The binder covers a largely helical surface of a DUF397 domain-containing protein from Nocardia, made up of a helix midway along the chain, the helix near the C-terminus and the tail beyond it. The binder is a 69-residue minibinder with an N-terminal loop and two helices. All structures and outcomes here come from computation, and none has been measured.

Target: MRNENVPRYRPDTGYTKSSFSEGGGNCVEVKFANECVLIRDSKYTGPADEQPTLPIPAASWPLFLDLILSGESGTLDSGVTIVVHPDRRATITAADVTLDYTPDEWDAFTKGVADGQFAHT

Starting binder: QQQQHQLQGLSLAEQPAWVQAMLRILRKMKRKIEREKEKATDSDKEILEIHGRNVQRNIEEYERNLAQQ

This is the structural model for those sequences.
């Protein structure tokens, strides 16, 4: 099979991922917008216009990062909830969207947060 | 308090309280990186120095932003 860099108009780009997410595989994807930060799951394989996308109010972003740095489960005043499970999986819930991440995906994301990769404008 | 939480059209980066919150988090990140560098091997230390410089650059950008407000 030839490299199918099929000239797909690269969709809604602007999503970034932690440099600790190796292999270009499954990861937490983050997009900064003026009013919110959008979170999604690269594991999604369905129709692009139906991909679950979790909005975190931009005003809550500092608190979200602080919760990530703590390593603990918690719920922000905005209603964004993070659950870090005993097996090290993580679940983020907000606005009727739930995203589930494997231990490896979550570990890479939290390391990227700790290194400041998601703290710029 | 009338405009800060709700100025329509103003980005959060133009609100001092939000910028100060980001600075507090960035400084926490920087301190964590510095502590880890004290314990790191030479190769890990090099990686941590790169990350520290990136965090410091972000701190300086936010400090400039705050100074212009």
């Amino acid at each position: 099979m030839r490299n199918e860099n099929v000239p797909r108009y690269r969709p809604d780009t602007g999503y970034t991922k932690s440099s600790f997410s190796e292999g270009g595989g499954n990861c937490v994807e983050v997009k900064f917008a003026n009013e919110c930060v959008l979170i999604r799951d690269s594991k999604y394989t369905g129709p692009a216009d139906e991909q679950p996308t979790l909005p975190i109010p931009a005003a809550s972003w500092p608190l979200f990062l602080d919760l990530i740095l703590s390593g603990e489960s918690g719920t922000l005043d905005s209603g964004v909830t993070i659950v870090v499970h005993p097996d090290r999986r993580a679940t983020i819930t907000a606005a009727d969207v739930t995203l589930d991440y494997t231990p490896d995906e979550w570990d890479a994301f939290t390391k990227g947060v700790a290194d400041g990769q998601f703290a710029h404008t | 308090q009338q405009q800060q939480h709700q100025l329509q059209g103003l980005s959060l980066a133009e609100q001092p309280a939000w910028v100060q919150a980001m600075l507090r988090i960035l400084r926490k990140m920087k301190r964590k990186i510095e502590r880890e560098k004290e314990k790191a091997t030479d190769s890990d230390k090099e990686i941590l120095e790169i990350h520290g410089r990136n965090v410091q650059r972000n701190i300086e950008e936010y400090e400039r932003n705050l100074a212009q407000q």

Each step makes one edit to the parent, the best design so far, and is judged against it.

## Step 1: position 28

The first edit is glutamate in place of Lys28, which reaches from the binder's first helix to form a salt bridge with the target's Asp66 and lie against Leu69. Predicted affinity decreases sharply. The model finds no reliable pose, probably because an attractive charge pair has become two repelling carboxylates.

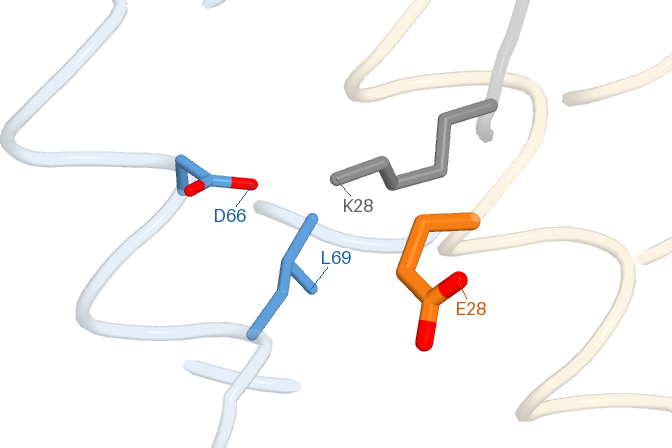
Glutamate in place of Lys28 near Asp66 and Leu69, with the old side chain gray, the new one orange and the target's residues blue. The close-ups each come from a single predicted structure, whose polar contacts are dashed; a bond that most other predictions lack is treated as absent in the text.

## Step 2: position 12

Asparagine goes in place of Leu12, a binder loop residue resting on the target's Ala58 and Ala59. The edit is predicted to impair binding, and the pose becomes uncertain. Two alanine methyl groups offer an amide little, so this patch likely prefers a nonpolar cover.

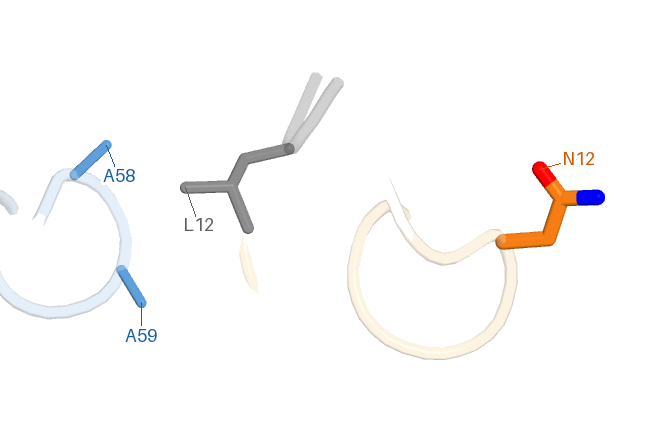
Asparagine in place of Leu12, laid onto the parent's pose beside Ala58 and Ala59.

## Step 3: position 29

Here the binder has tyrosine in place of Met29, a first-helix residue that contacts the target's Leu69, Val113, Gly116 and Ala119. By the model, this variant is less likely to bind. It has no dependable placement, perhaps because a long, rigid phenol cannot follow the space that methionine fills.

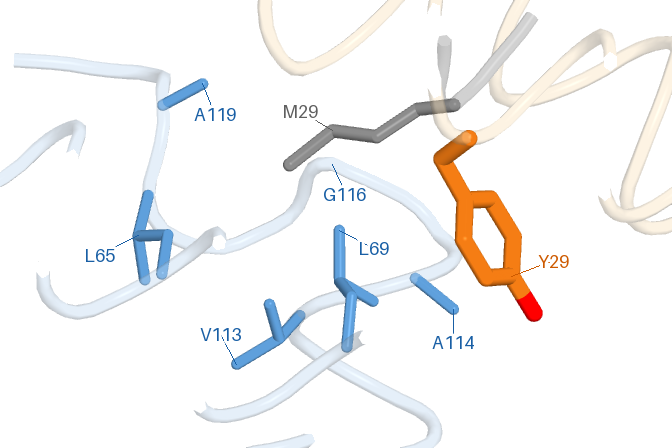
Tyrosine in place of Met29, with Leu65, Leu69, Val113, Ala114, Gly116 and Ala119.

## Step 4: position 62

On the binder's second helix, methionine stands in place of Tyr62, which hydrogen-bonds to the backbone of the target's Ala119 and leans on Thr121. The modelled interaction gets weaker, and no clear pose emerges. Methionine has neither ring nor hydroxyl, and either loss could matter.

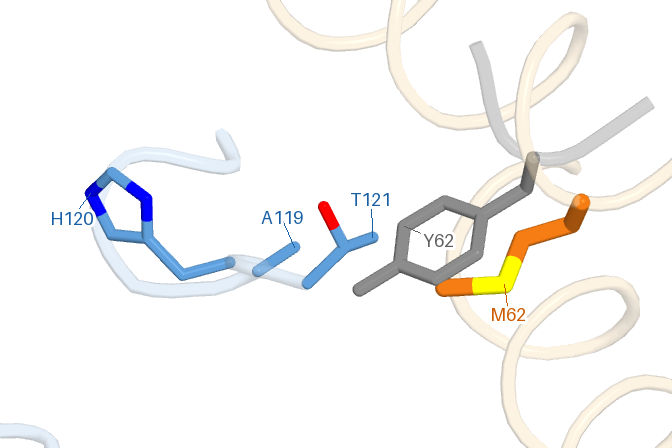
Methionine in place of Tyr62, near Ala119, His120 and Thr121.

## Step 5: position 58

The edit is phenylalanine in place of Asn58, a second-helix residue lying against the target's His120. The modelled interface deteriorates. With the pose in doubt, I can only suggest that the target's tail suits a small amide better than a bulky ring.

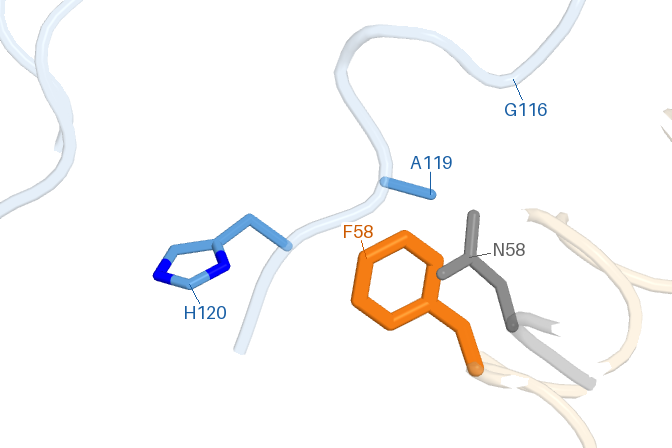
Phenylalanine in place of Asn58, with Gly116, Ala119 and His120.

## Step 6: position 51

Next comes phenylalanine in place of His51, which extends from the binder's second helix to touch the target's Phe20 and Asp115, hydrogen-bonding to the latter. Predicted affinity decreases, and the model cannot place the binder with confidence. Phenylalanine keeps a ring but presumably leaves the carboxylate without a polar partner.

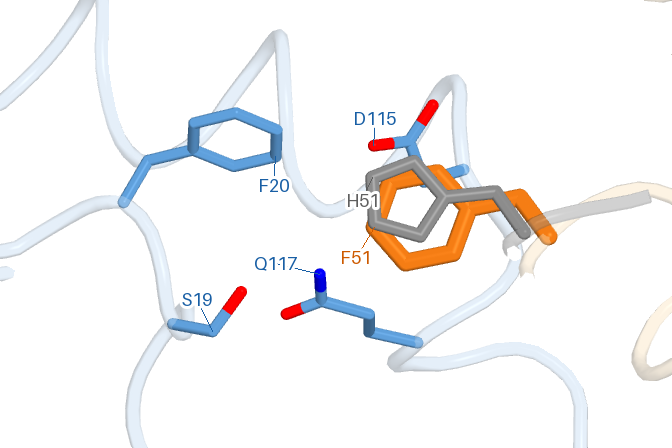
Phenylalanine in place of His51, laid onto the parent's pose with Ser19, Phe20, Asp115 and Gln117.

## Step 7: position 61

Tyrosine goes in place of Glu61, a second-helix residue that only grazes the target's Thr121. This is predicted to impair binding. No settled pose results, and so slight an original contact does not explain why.

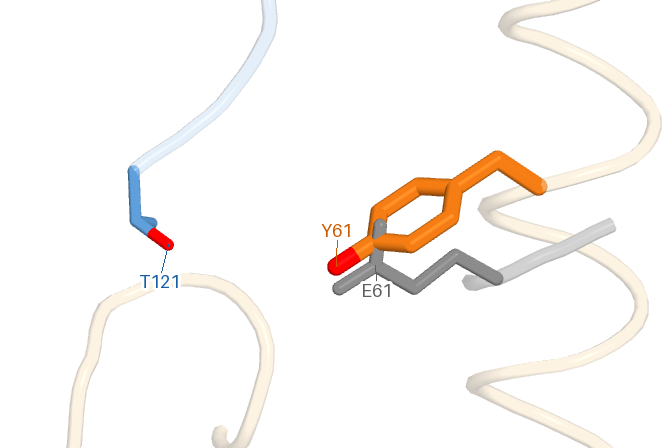
Tyrosine in place of Glu61, beside Thr121.

## Step 8: position 62

This edit puts phenylalanine in place of Tyr62, the binder's partner for the target's Ala119 backbone and Thr121. The model rates the variant less likely to bind and gives it no firm pose. Only the hydroxyl is missing, which points to its hydrogen bond as a contribution that the ring alone cannot supply.

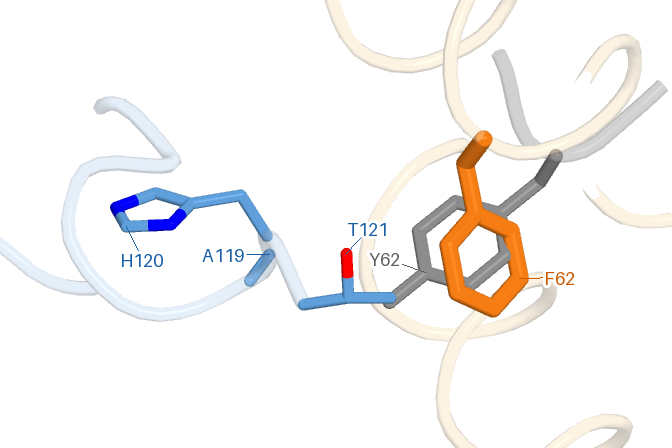
Phenylalanine in place of Tyr62, laid onto the parent's pose near Ala119, His120 and Thr121.

## Step 9: position 25

In the first helix, valine goes in place of Ile25, which sits against the target's Pro62 and Asp66. The modelled interface improves, and this design becomes the parent. Val25 contacts the target's Pro62 and Leu65, while the binder's Lys28 adds packing against Asp66 and its Tyr62 loses touch with Thr121. Dropping one carbon while staying nonpolar may let the helices fit together more comfortably.

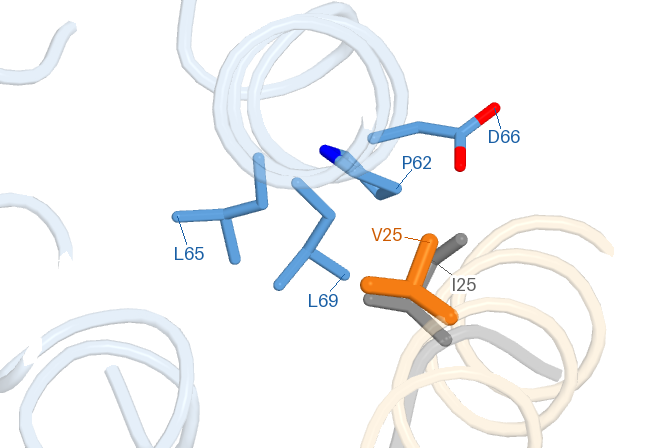
Valine in place of Ile25, with Pro62, Leu65, Asp66 and Leu69.

## Step 10: position 51

Now the binder has tryptophan in place of His51, which in this parent rests on the target's Asp115. The modelled interaction gets weaker. Trp51 touches Asp115 and Gln117, and the binder's Lys32 reaches the target's Leu69. However, the binder's Met22 leaves Ala119, its Lys28 stops packing against Asp66, and its Tyr62 loses the backbone hydrogen bond. The larger ring seems to gain local contact at the expense of the fit elsewhere.

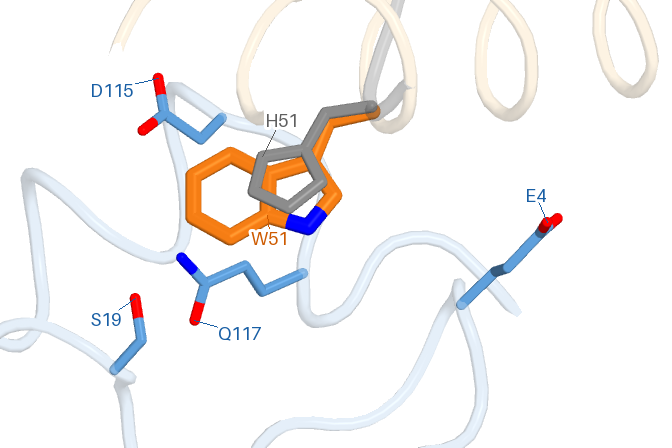
Tryptophan in place of His51, with the parent laid onto the new pose, showing Glu4, Ser19, Asp115 and Gln117.

## Step 11: position 54

Phenylalanine stands in place of Asn54, a second-helix residue that just brushes the target's Asp115. Predicted affinity decreases. The ring only skims Asp115, Gly116 and Gln117. The binder's Met29 gains contact with Ala114 and its Tyr62 with Thr121, but the tyrosine's hydrogen bond to Ala119 disappears. This polar edge apparently offers a ring too little to make up for that.

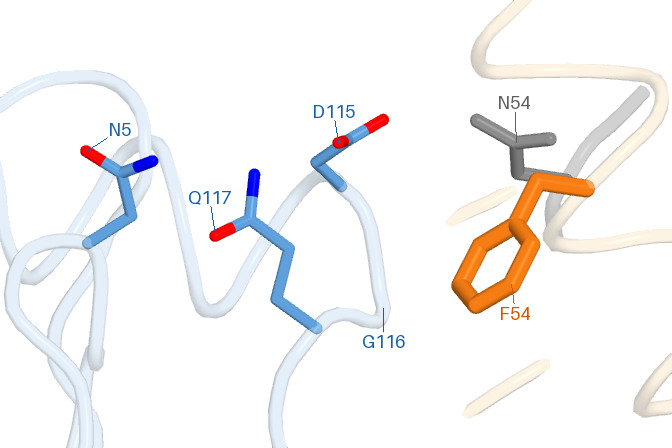
Phenylalanine in place of Asn54, with Asn5, Asp115, Gly116 and Gln117.

## Step 12: position 25

The edit is serine in place of Val25, which nestles against the target's Pro62 and Leu65. By the model, the variant is far less likely to bind, and it has no trustworthy pose. Serine probably leaves a gap and puts a hydroxyl among hydrocarbons. Taken with isoleucine and valine, this suggests a site that wants a compact but nonpolar side chain.

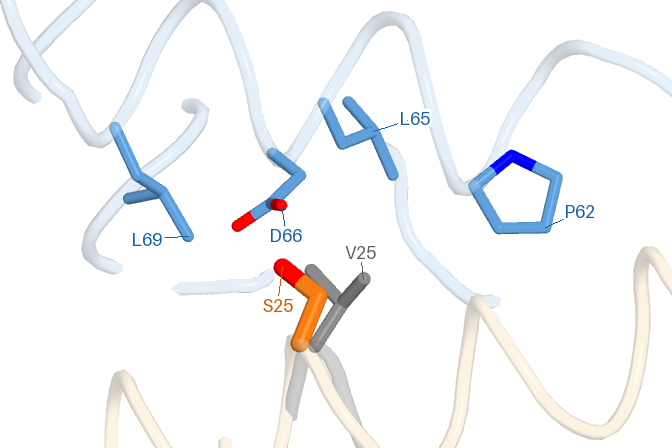
Serine in place of Val25, laid onto the parent's pose with Pro62, Leu65, Asp66 and Leu69.

## Step 13: position 8

In the binder's N-terminal loop, proline goes in place of Gln8, which has no lasting contact with the target. The edit is predicted to improve binding and joins Val25 in the parent. Pro8 makes no consistent contact either, so contacts do not explain the gain, though proline might stiffen the loop.

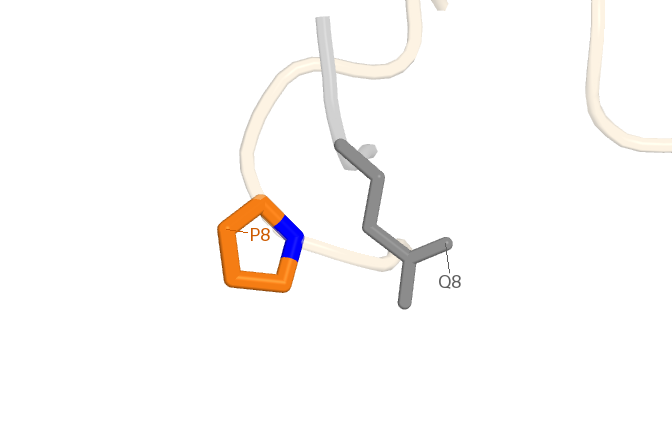
Proline in place of Gln8, with no target residue close enough to be drawn.

## Step 14: position 18

Aspartate stands in place of Trp18, a first-helix residue that covers the target's Ala59 and Pro62 and hydrogen-bonds to the backbone of Ala58. The modelled interface deteriorates severely, leaving no credible pose. The likely cause is that a short carboxylate provides neither the indole's broad nonpolar face nor its hydrogen-bond donor.

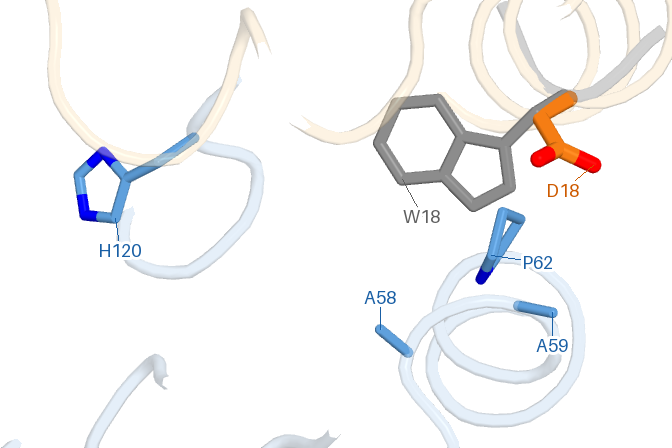
Aspartate in place of Trp18, laid onto the parent's pose with Ala58, Ala59, Pro62 and His120.

## Step 15: position 62

Here asparagine goes in place of Tyr62, which in this parent lies against the target's Thr121. The modelled interaction gets weaker. Asn62 holds no stable contact and the binder shifts, its Ile33 meeting the target's Asp115 while its Lys28 stops packing against Asp66. Together with methionine and phenylalanine, this suggests that the position needs both tyrosine's reach and its polar tip.

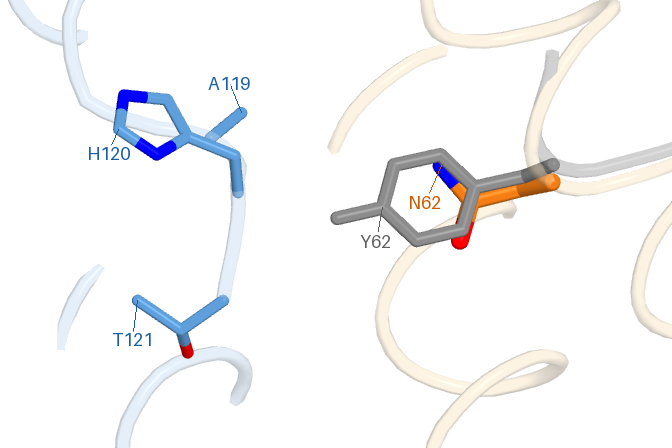
Asparagine in place of Tyr62, near Ala119, His120 and Thr121.

## Step 16: position 29

The edit is histidine in place of Met29, which contacts the target's Leu69, Val113, Gly116 and Ala119. Predicted affinity increases greatly, and the edit is kept. His29 lies against Leu69 and Ala114 and hydrogen-bonds to the Ala114 backbone.

The pose shifts with it. The binder's Lys32 gains a hydrogen bond to the backbone of Leu69, and its His51 settles against Phe20 and Ala114. In exchange, its Trp18, Val25 and Leu26 lose contact with Ala59, Leu65 and Ala119, respectively. Histidine is shorter than the tyrosine tried on the starting binder, and probably fits here while placing a ring nitrogen within reach of the target's backbone.

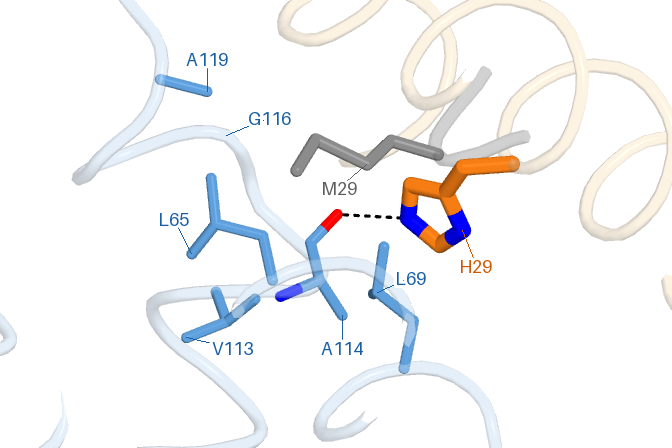
Histidine in place of Met29, with Leu65, Leu69, Val113, Ala114, Gly116 and Ala119.

## What the target wants

The best design carries Pro8, Val25 and His29. It has a confidently modelled interface and is predicted to bind far better than the starting binder.

Final binder: QQQQHQLPGLSLAEQPAWVQAMLRVLRKHKRKIEREKEKATDSDKEILEIHGRNVQRNIEEYERNLAQQ

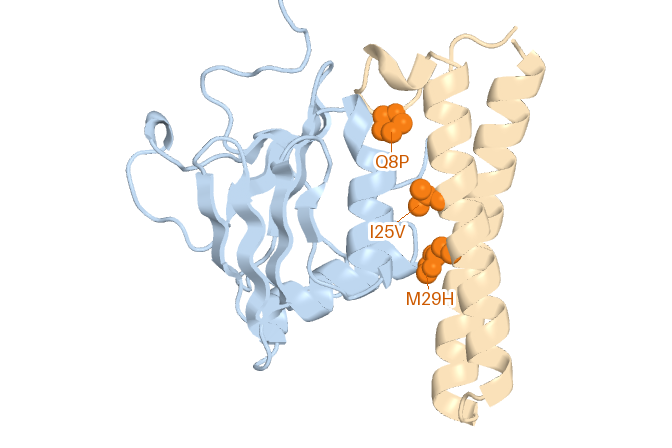
The final complex, with the target pale blue, the binder pale orange and the side chains that differ from the start as orange spheres.

Along the target's central helix, the predictions favor nonpolar cover from the binder: leucine at 12 over Ala58 and Ala59, tryptophan at 18 over Trp61 and Pro62, and a compact valine at 25 against Pro62. Beside these, lysine at 28 pairs with Asp66. In the final model the binder's Leu10, Ser11, Ala21 and Met22 also make contact, though no step tests them, and proline at 8 is favored without touching the target.

Toward the target's C-terminus, the predictions favor side chains that can hydrogen-bond. In the final model, the binder's His29 bonds to the Ala114 backbone, His51 and Asn54 to Asp115, Asn58 to the Gly116 backbone, Glu61 to Thr121, and Tyr62 to the Ala119 backbone.

The model argues against small polar residues at binder positions 12, 18 and 25, a negative charge facing the target's Asp66, and giving up the binder's Tyr62. It also disfavors the bulky aromatics tried at binder positions 29, 51, 54, 58 and 61, where well-placed polar groups appear to count for more than added surface.